The target is the ascorbate-specific PTS system EIIA component from Bacillota.

Target sequence: MSDLIKKELIRIEDHANDWKDAIRIAAKSLLDNGYINEQYVEDMIKSVEDAGPYIVLAPNIAVPHARPNGNVDKMAISLTKLNEAVNFRNEEEDEDNWVRILFCLAAVDSSSHIVALQQLAVLLDSDEITDELINAKTEDEMLDIINKKLEEGNDD

Starting minibinder: QRSSRRDRIAEALKALIKFEEAYKEVKEKGLSLDEFKEILKALAKQNPKFAKVLKRYASYLLKSVEQ

Every structure and every shift in binding described here is computed, not measured.

## Candidate 1: Y57M

Q: Tyr57, in the binder's third helix, rests against the target's Tyr54. Is the Y57M variant predicted to be the better binder?

A: No, it is predicted to be far worse, so the starting sequence remains the working design. No reliable bound structure emerges. Flexible methionine presumably cannot reproduce the way tyrosine fits here.

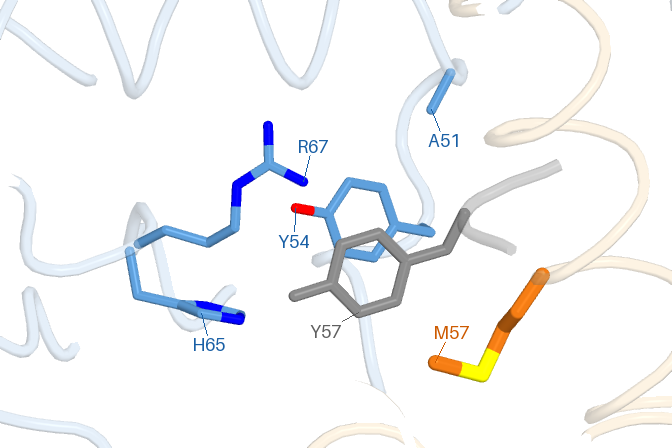
Y57M near target Ala51, Tyr54, His65 and Arg67, with the old side chain gray, the new one orange and target residues blue. Here and below, any dashes link polar atoms that lie close in one sampled model; the text goes by what most predictions agree on, which may be fewer bonds.

## Candidate 2: Y23R

Q: Tyr23, in the binder's first helix, lies against target Arg67. So if I introduce Y23R, does predicted binding go down?

A: Yes, it drops sharply, and the change is discarded. The binder can no longer be placed with confidence, plausibly because a second positive charge beside Arg67 is repelled.

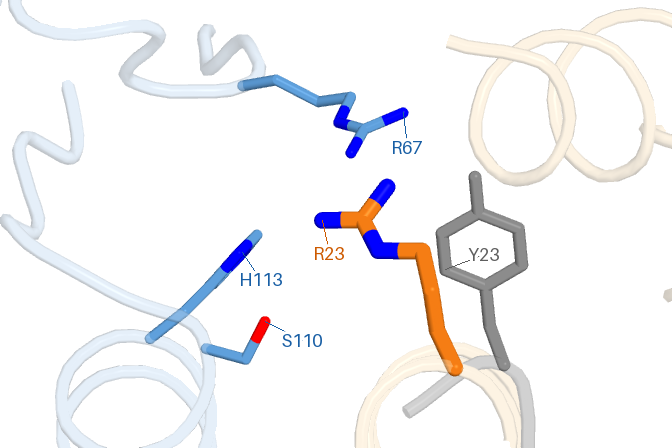
Y23R with target Arg67, Ser110 and His113.

## Candidate 3: L16I

Q: The binder's Leu16, in helix 1, touches target Leu117. Could L16I cost the binder some of its grip?

A: No, the modelled grip tightens, and L16I joins the working design. Ile16 meets target Leu57 instead. Elsewhere, binder Arg56 gains contact with target Pro53 and binder Tyr60 with target His65, while binder Arg6 leaves target Ser126. Branching closer to the backbone may let both helices settle more snugly.

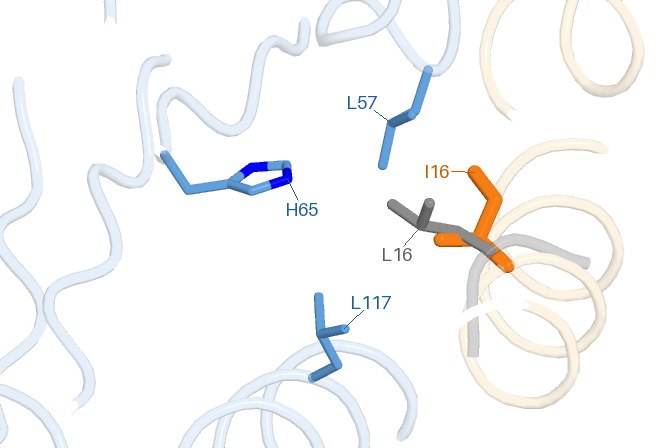
L16I with target Leu57, His65 and Leu117.

## Candidate 4: K63I

Q: Binder Lys63, in helix 3, hydrogen-bonds to the backbone of target Asp50. Is it true that K63I would leave binding unaffected?

A: No, binding is expected to rise, and K63I is kept. Ile63 nestles against target Asp50 and Ala51. That packing may be worth more than a hydrogen bond from a mobile lysine, for which water competes.

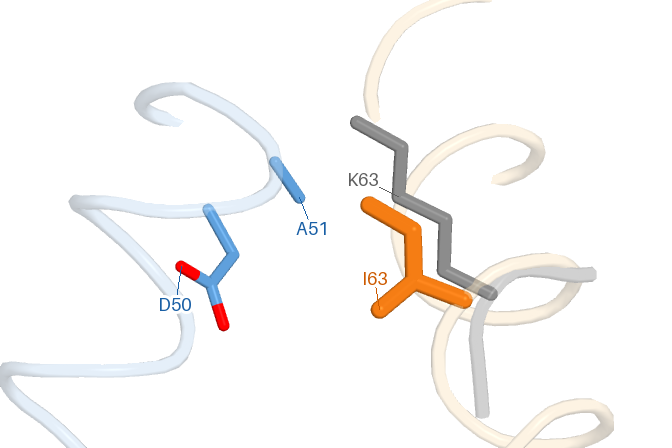
K63I with target Asp50 and Ala51.

## Candidate 5: S64N

Q: Next along helix 3, binder Ser64 touches target Arg67. Is S64N predicted to make a better binder?

A: No, the prediction is comparable, so serine stays. Asn64 also touches Arg67, suggesting that either small polar residue can fill this role.

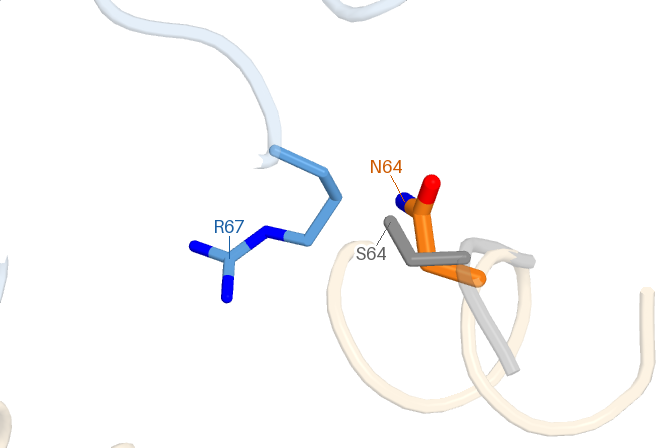
S64N beside target Arg67.

## Candidate 6: K52Q

Q: Binder Lys52, in helix 3, forms a salt bridge with target Glu95. If I introduce K52Q, does binding go down?

A: No, computed binding holds steady, and the working design keeps lysine. Gln52 lies against Glu95 and hydrogen-bonds to it, so a neutral polar contact apparently can replace the charge pair.

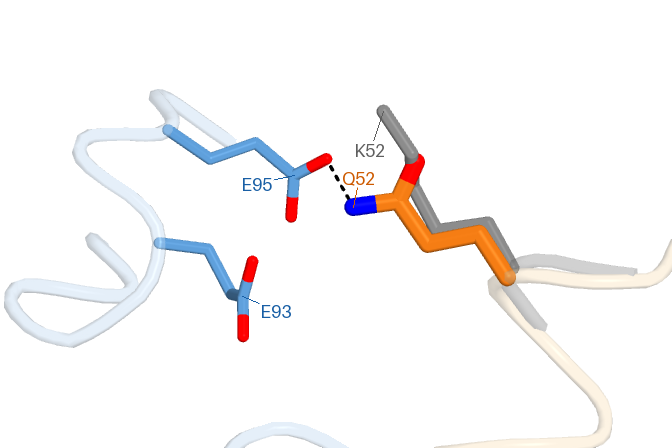
K52Q with target Glu93 and Glu95.

## Candidate 7: R5G/Y57A

Q: Arg5, in the binder's opening loop, grazes target Asp127. Binder Tyr57 now sits against target Tyr54 and His65, hydrogen-bonding to the histidine. Could R5G/Y57A loosen the grip?

A: Yes, the predicted grip loosens greatly, and neither change is kept. There is no trustworthy complex to inspect. Losing the well-seated tyrosine seems the likelier cause, though this pair cannot separate the two effects.

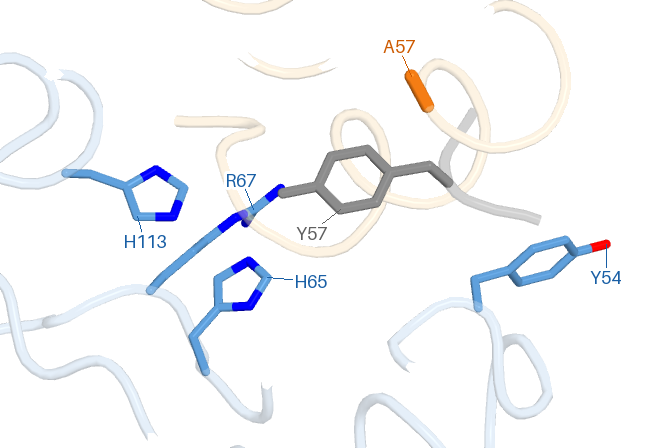
Y57A with target Tyr54, His65, Arg67 and His113.

## Candidate 8: Y60W

Q: Binder Tyr60, in helix 3, contacts target Ser47, Tyr54, His65 and Arg67, hydrogen-bonding to the arginine's backbone and side chain. Would Y60W leave binding unaffected?

A: Yes, it is predicted to be essentially unaffected, and tyrosine stays. Trp60 keeps those neighbours, adds target Ala51 and Ala66, and hydrogen-bonds to Ser47 instead of Arg67. The broader ring may repay what the lost bonds cost.

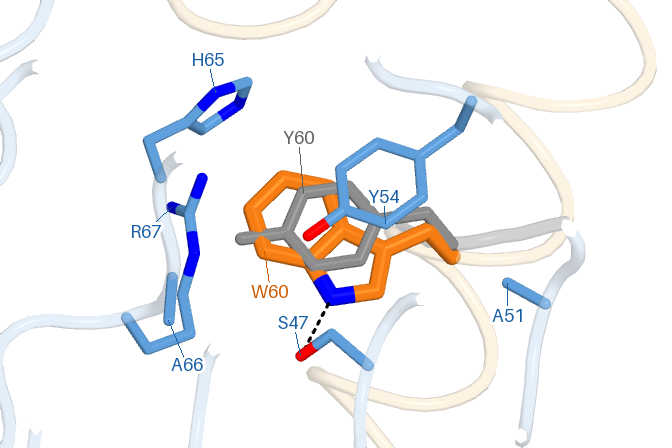
Y60W among target Ser47, Ala51, Tyr54, His65, Ala66 and Arg67.

## Candidate 9: Y23I/K52R

Q: Binder Tyr23 leans on target Arg67, while binder Lys52 pairs with target Glu95. Is Y23I/K52R predicted to be the better binder?

A: No, it is predicted worse, and both changes are dropped. Ile23 only brushes Arg67, and Arg52, though still positive, finds no lasting partner. Either weakened contact could be responsible.

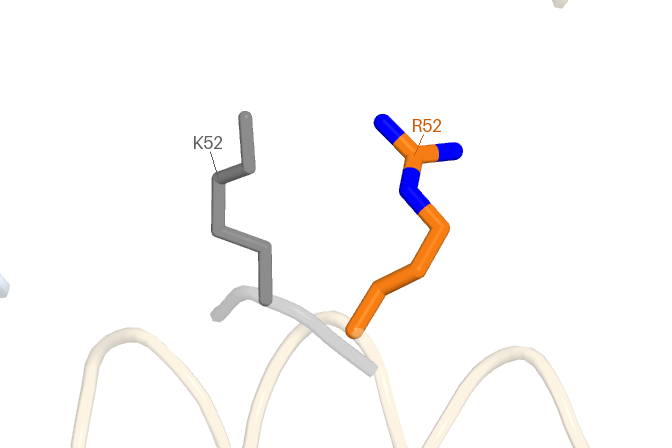
K52R, with the old binder laid onto the new pose and no target residue near enough to draw.

## Candidate 10: E20D/K55Y

Q: Binder Glu20, in helix 1, forms a salt bridge with target Arg67, hydrogen-bonds to target His113, and touches both His113 and Ile114. Binder Lys55, in helix 3, just reaches target Glu93. So if I introduce E20D/K55Y, does binding fall?

A: Yes, predicted binding falls steeply, and the working design stands. The variant has no dependable placement on the target. Aspartate, one carbon shorter, may fail to reach Glu20's partners, although the bulky new tyrosine could also contribute.

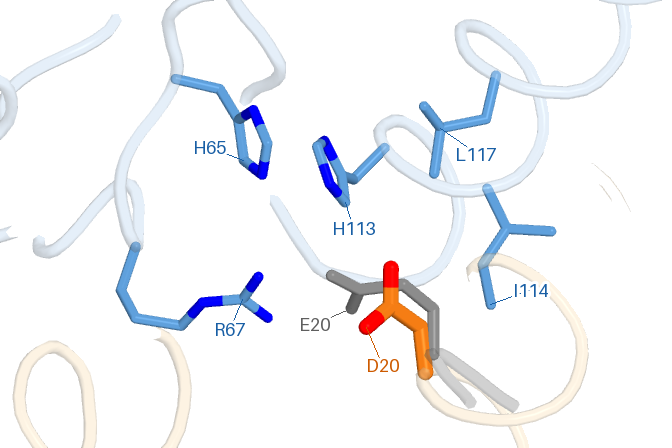
E20D, with the variant laid onto the earlier design's pose, near target His65, Arg67, His113, Ile114 and Leu117.

## Candidate 11: K52Y/Y60W

Q: Binder Lys52 pairs with target Glu95, and binder Tyr60 sits among target Ser47, Tyr54, His65 and Arg67. Could K52Y/Y60W cost some grip?

A: Yes, the modelled grip loosens, so the pair is set aside. Trp60 packs as it did alone and hydrogen-bonds to target Ser47 and Tyr54, but Tyr52 holds no stable contact. Since Y60W alone is neutral, losing the link to Glu95 is the likelier cause.

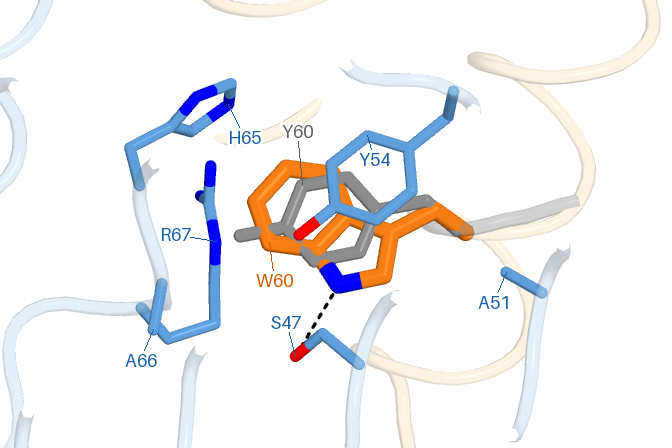
Y60W with target Ser47, Ala51, Tyr54, His65, Ala66 and Arg67.

## Candidate 12: Y57F

Q: Binder Tyr57 lies against target Tyr54 and His65 and hydrogen-bonds to the latter. Is it true that Y57F, which removes the hydroxyl, would leave binding unaffected?

A: No, computed binding drops a long way, and tyrosine stays. The ring survives, yet no convincing complex forms. This points to the hydroxyl, probably through its bond to His65.

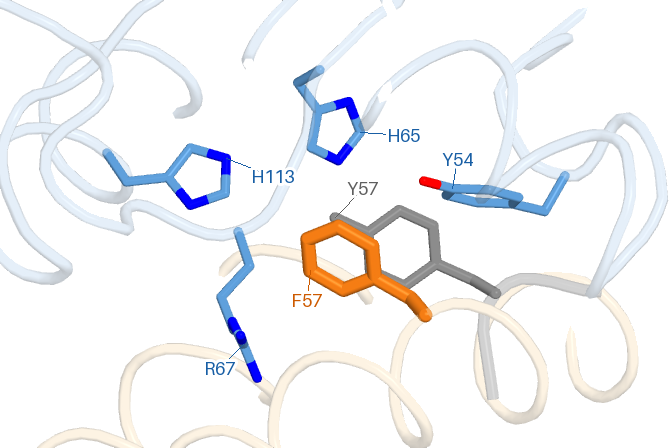
Y57F with target Tyr54, His65, Arg67 and His113.

## Candidate 13: D7S/I9V

Q: Asp7, in the binder's opening loop, has no lasting target contact. Binder Ile9, in helix 1, rests on target Ala58, Ile61 and Leu124. Is D7S/I9V predicted to bind better?

A: Yes, it is predicted better, and both changes enter the working design. Ser7 hydrogen-bonds to the backbone of target Leu124 and touches Asp125 and Ser126 beside it. Val9 keeps the same hydrophobic partners, while binder Ala10 loses touch with Asp125. Removing a negative charge near Asp125 and adding a hydrogen bond may explain the gain, but neither change is tested alone.

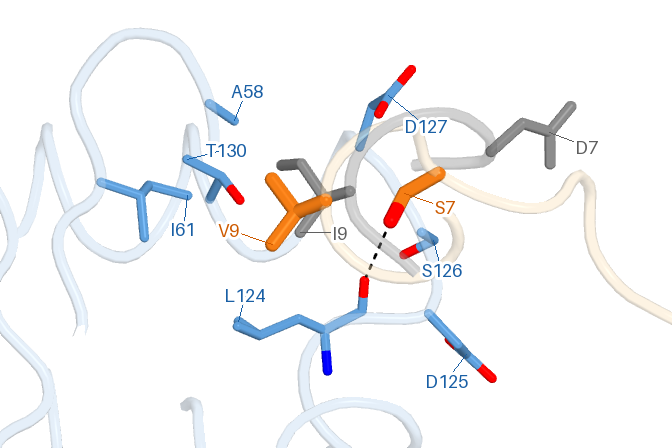
D7S/I9V with target Ala58, Ile61, Leu124, Asp125 and Ser126.

## Candidate 14: R6L

Q: The binder's loop residue Arg6 now has no consistent partner on the target. If I introduce R6L, does binding go down?

A: No, it holds steady in the prediction, and arginine stays. Leu6 skims target Asp125, and binder Ala10 regains contact with that residue. Such peripheral contacts seem to add little.

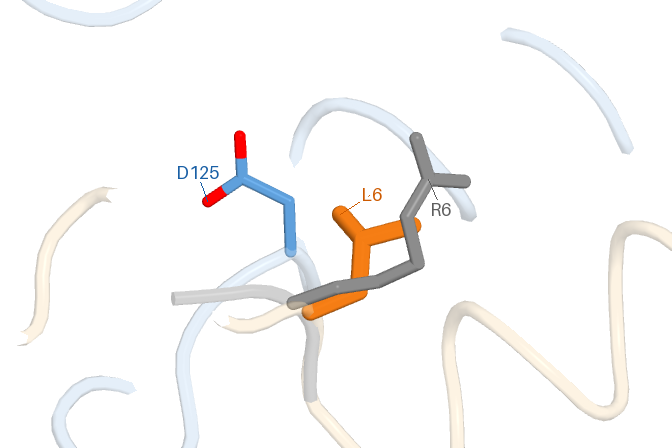
R6L beside target Asp125.

## Candidate 15: K14R

Q: Binder Lys14, in helix 1, makes glancing contact with target Ala121. Could K14R weaken the binder's hold?

A: No, the predicted hold stays as before, and the change is not adopted. Arg14 settles against Ala121 and forms a salt bridge with target Asp125. These added contacts do not explain the flat result, although exposed salt bridges often yield little net energy.

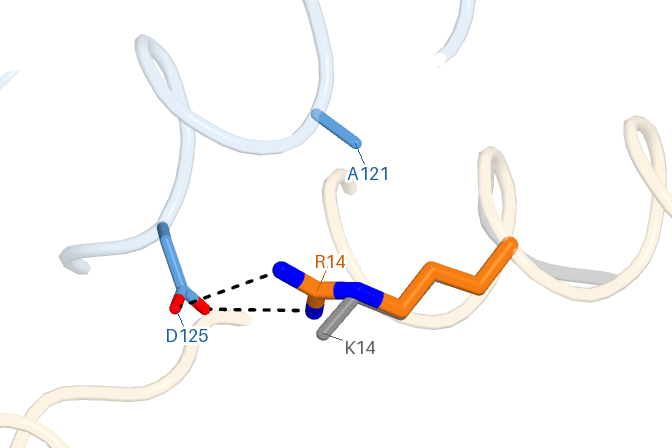
K14R with target Ala121 and Asp125.

## Candidate 16: Y57A

Q: Binder Tyr57 still contacts target Tyr54 and His65, with its hydrogen bond to the histidine. Would Y57A on its own leave binding unaffected?

A: No, binding is expected to drop severely, so Tyr57 remains. Ala57 scarcely reaches Tyr54 and loses His65, and binder Arg56 comes away from target Pro53. With neither ring nor hydroxyl, alanine probably leaves this stretch of helix poorly anchored.

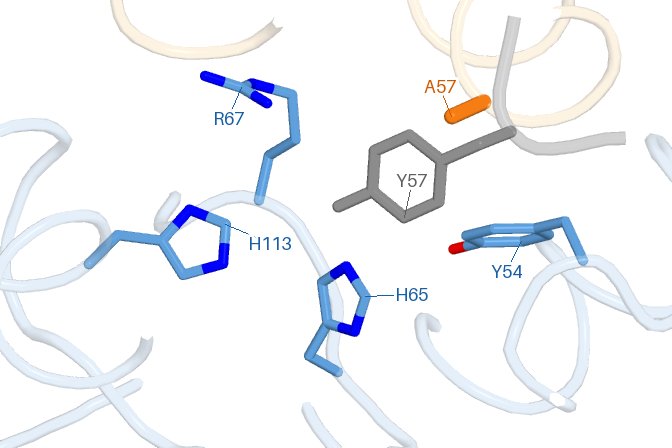
Y57A near target Tyr54, His65, Arg67 and His113.

## Candidate 17: I17R/R56G

Q: Binder Ile17, in helix 1, touches target Leu117 and Gln118. Binder Arg56, in helix 3, lies along target Pro53 and Tyr54 and forms a salt bridge with target Glu95. Is I17R/R56G predicted to be the better binder?

A: No, it is predicted worse, and neither change is kept. Arg17 trades Leu117 for target Ile114 and hydrogen-bonds to Gln118, while Gly56 only grazes target Ala51 and Tyr54. Binder Glu20 and Glu21 gain contacts with target Leu117 and Ile114, respectively. Losing Arg56's contacts and putting glycine in a helix may outweigh those gains, though I17R could share the blame.

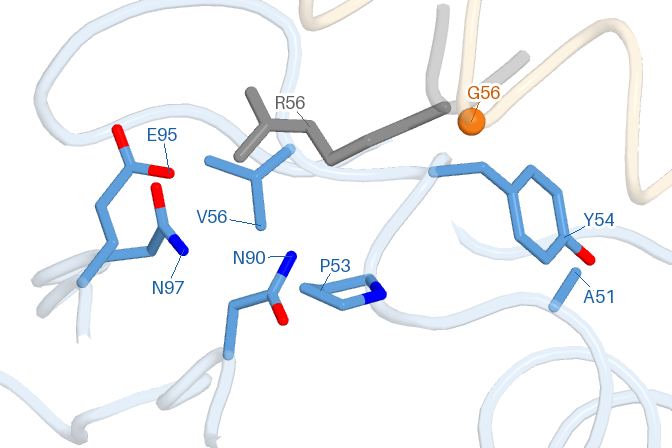
R56G with target Ala51, Pro53, Tyr54 and Glu95.

## Candidate 18: F50Y

Q: Phe50, in a binder loop just before helix 3, makes no sustained contact with the target. So if I introduce F50Y, does binding go down?

A: Yes, predicted binding drops, and phenylalanine stays. Tyr50 does not engage the target either, so the contacts offer no explanation. The hydroxyl might disturb the binder's own packing.

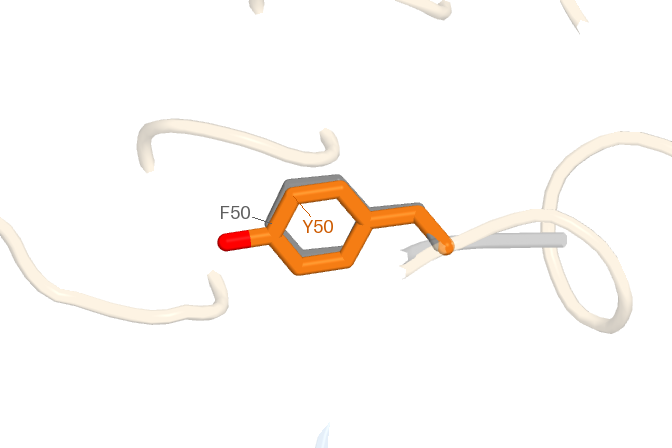
F50Y, with no target residue close enough to draw.

## What the predictions favor

The best design overall is candidate 13, which carries D7S/I9V/L16I/K63I. It is predicted to bind far better than the start, with a confidently modelled interface.

Final sequence: QRSSRRSRVAEALKAIIKFEEAYKEVKEKGLSLDEFKEILKALAKQNPKFAKVLKRYASYLLISVEQ

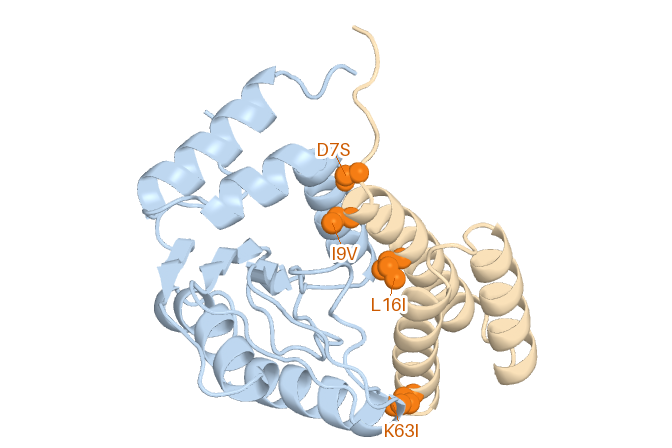
The whole final complex, with the target pale blue, the binder pale orange and the side chains changed by D7S/I9V/L16I/K63I as orange spheres.

Most clearly, the predictions favor tyrosine at binder position 57, with its ring against target Tyr54 and its hydroxyl bonded to target His65. Position 60 suits a large aromatic, either tyrosine or tryptophan. Around target Arg67, they favor keeping binder Glu20 and Tyr23, although Glu20 is changed only as part of a pair.

Branched hydrophobic side chains supply much of the remaining packing: binder Ile16 against target Leu57, binder Ile63 against target Asp50 and Ala51, and binder Val9, Leu13 and Ile17 along the target's helix from Leu117 to Leu124. Serine at position 7 is favored together with Val9. Facing target Glu95, binder position 52 accepts lysine or glutamine, and binder Arg56 appears worth keeping.

The predictions argue against methionine, alanine or even phenylalanine at binder position 57, arginine at 23 and tyrosine at 50. With less certainty, they discourage shortening Glu20 or giving up the contacts with target Glu95. Extra contacts at the rim, from binder positions 6 and 14, bring no predicted gain.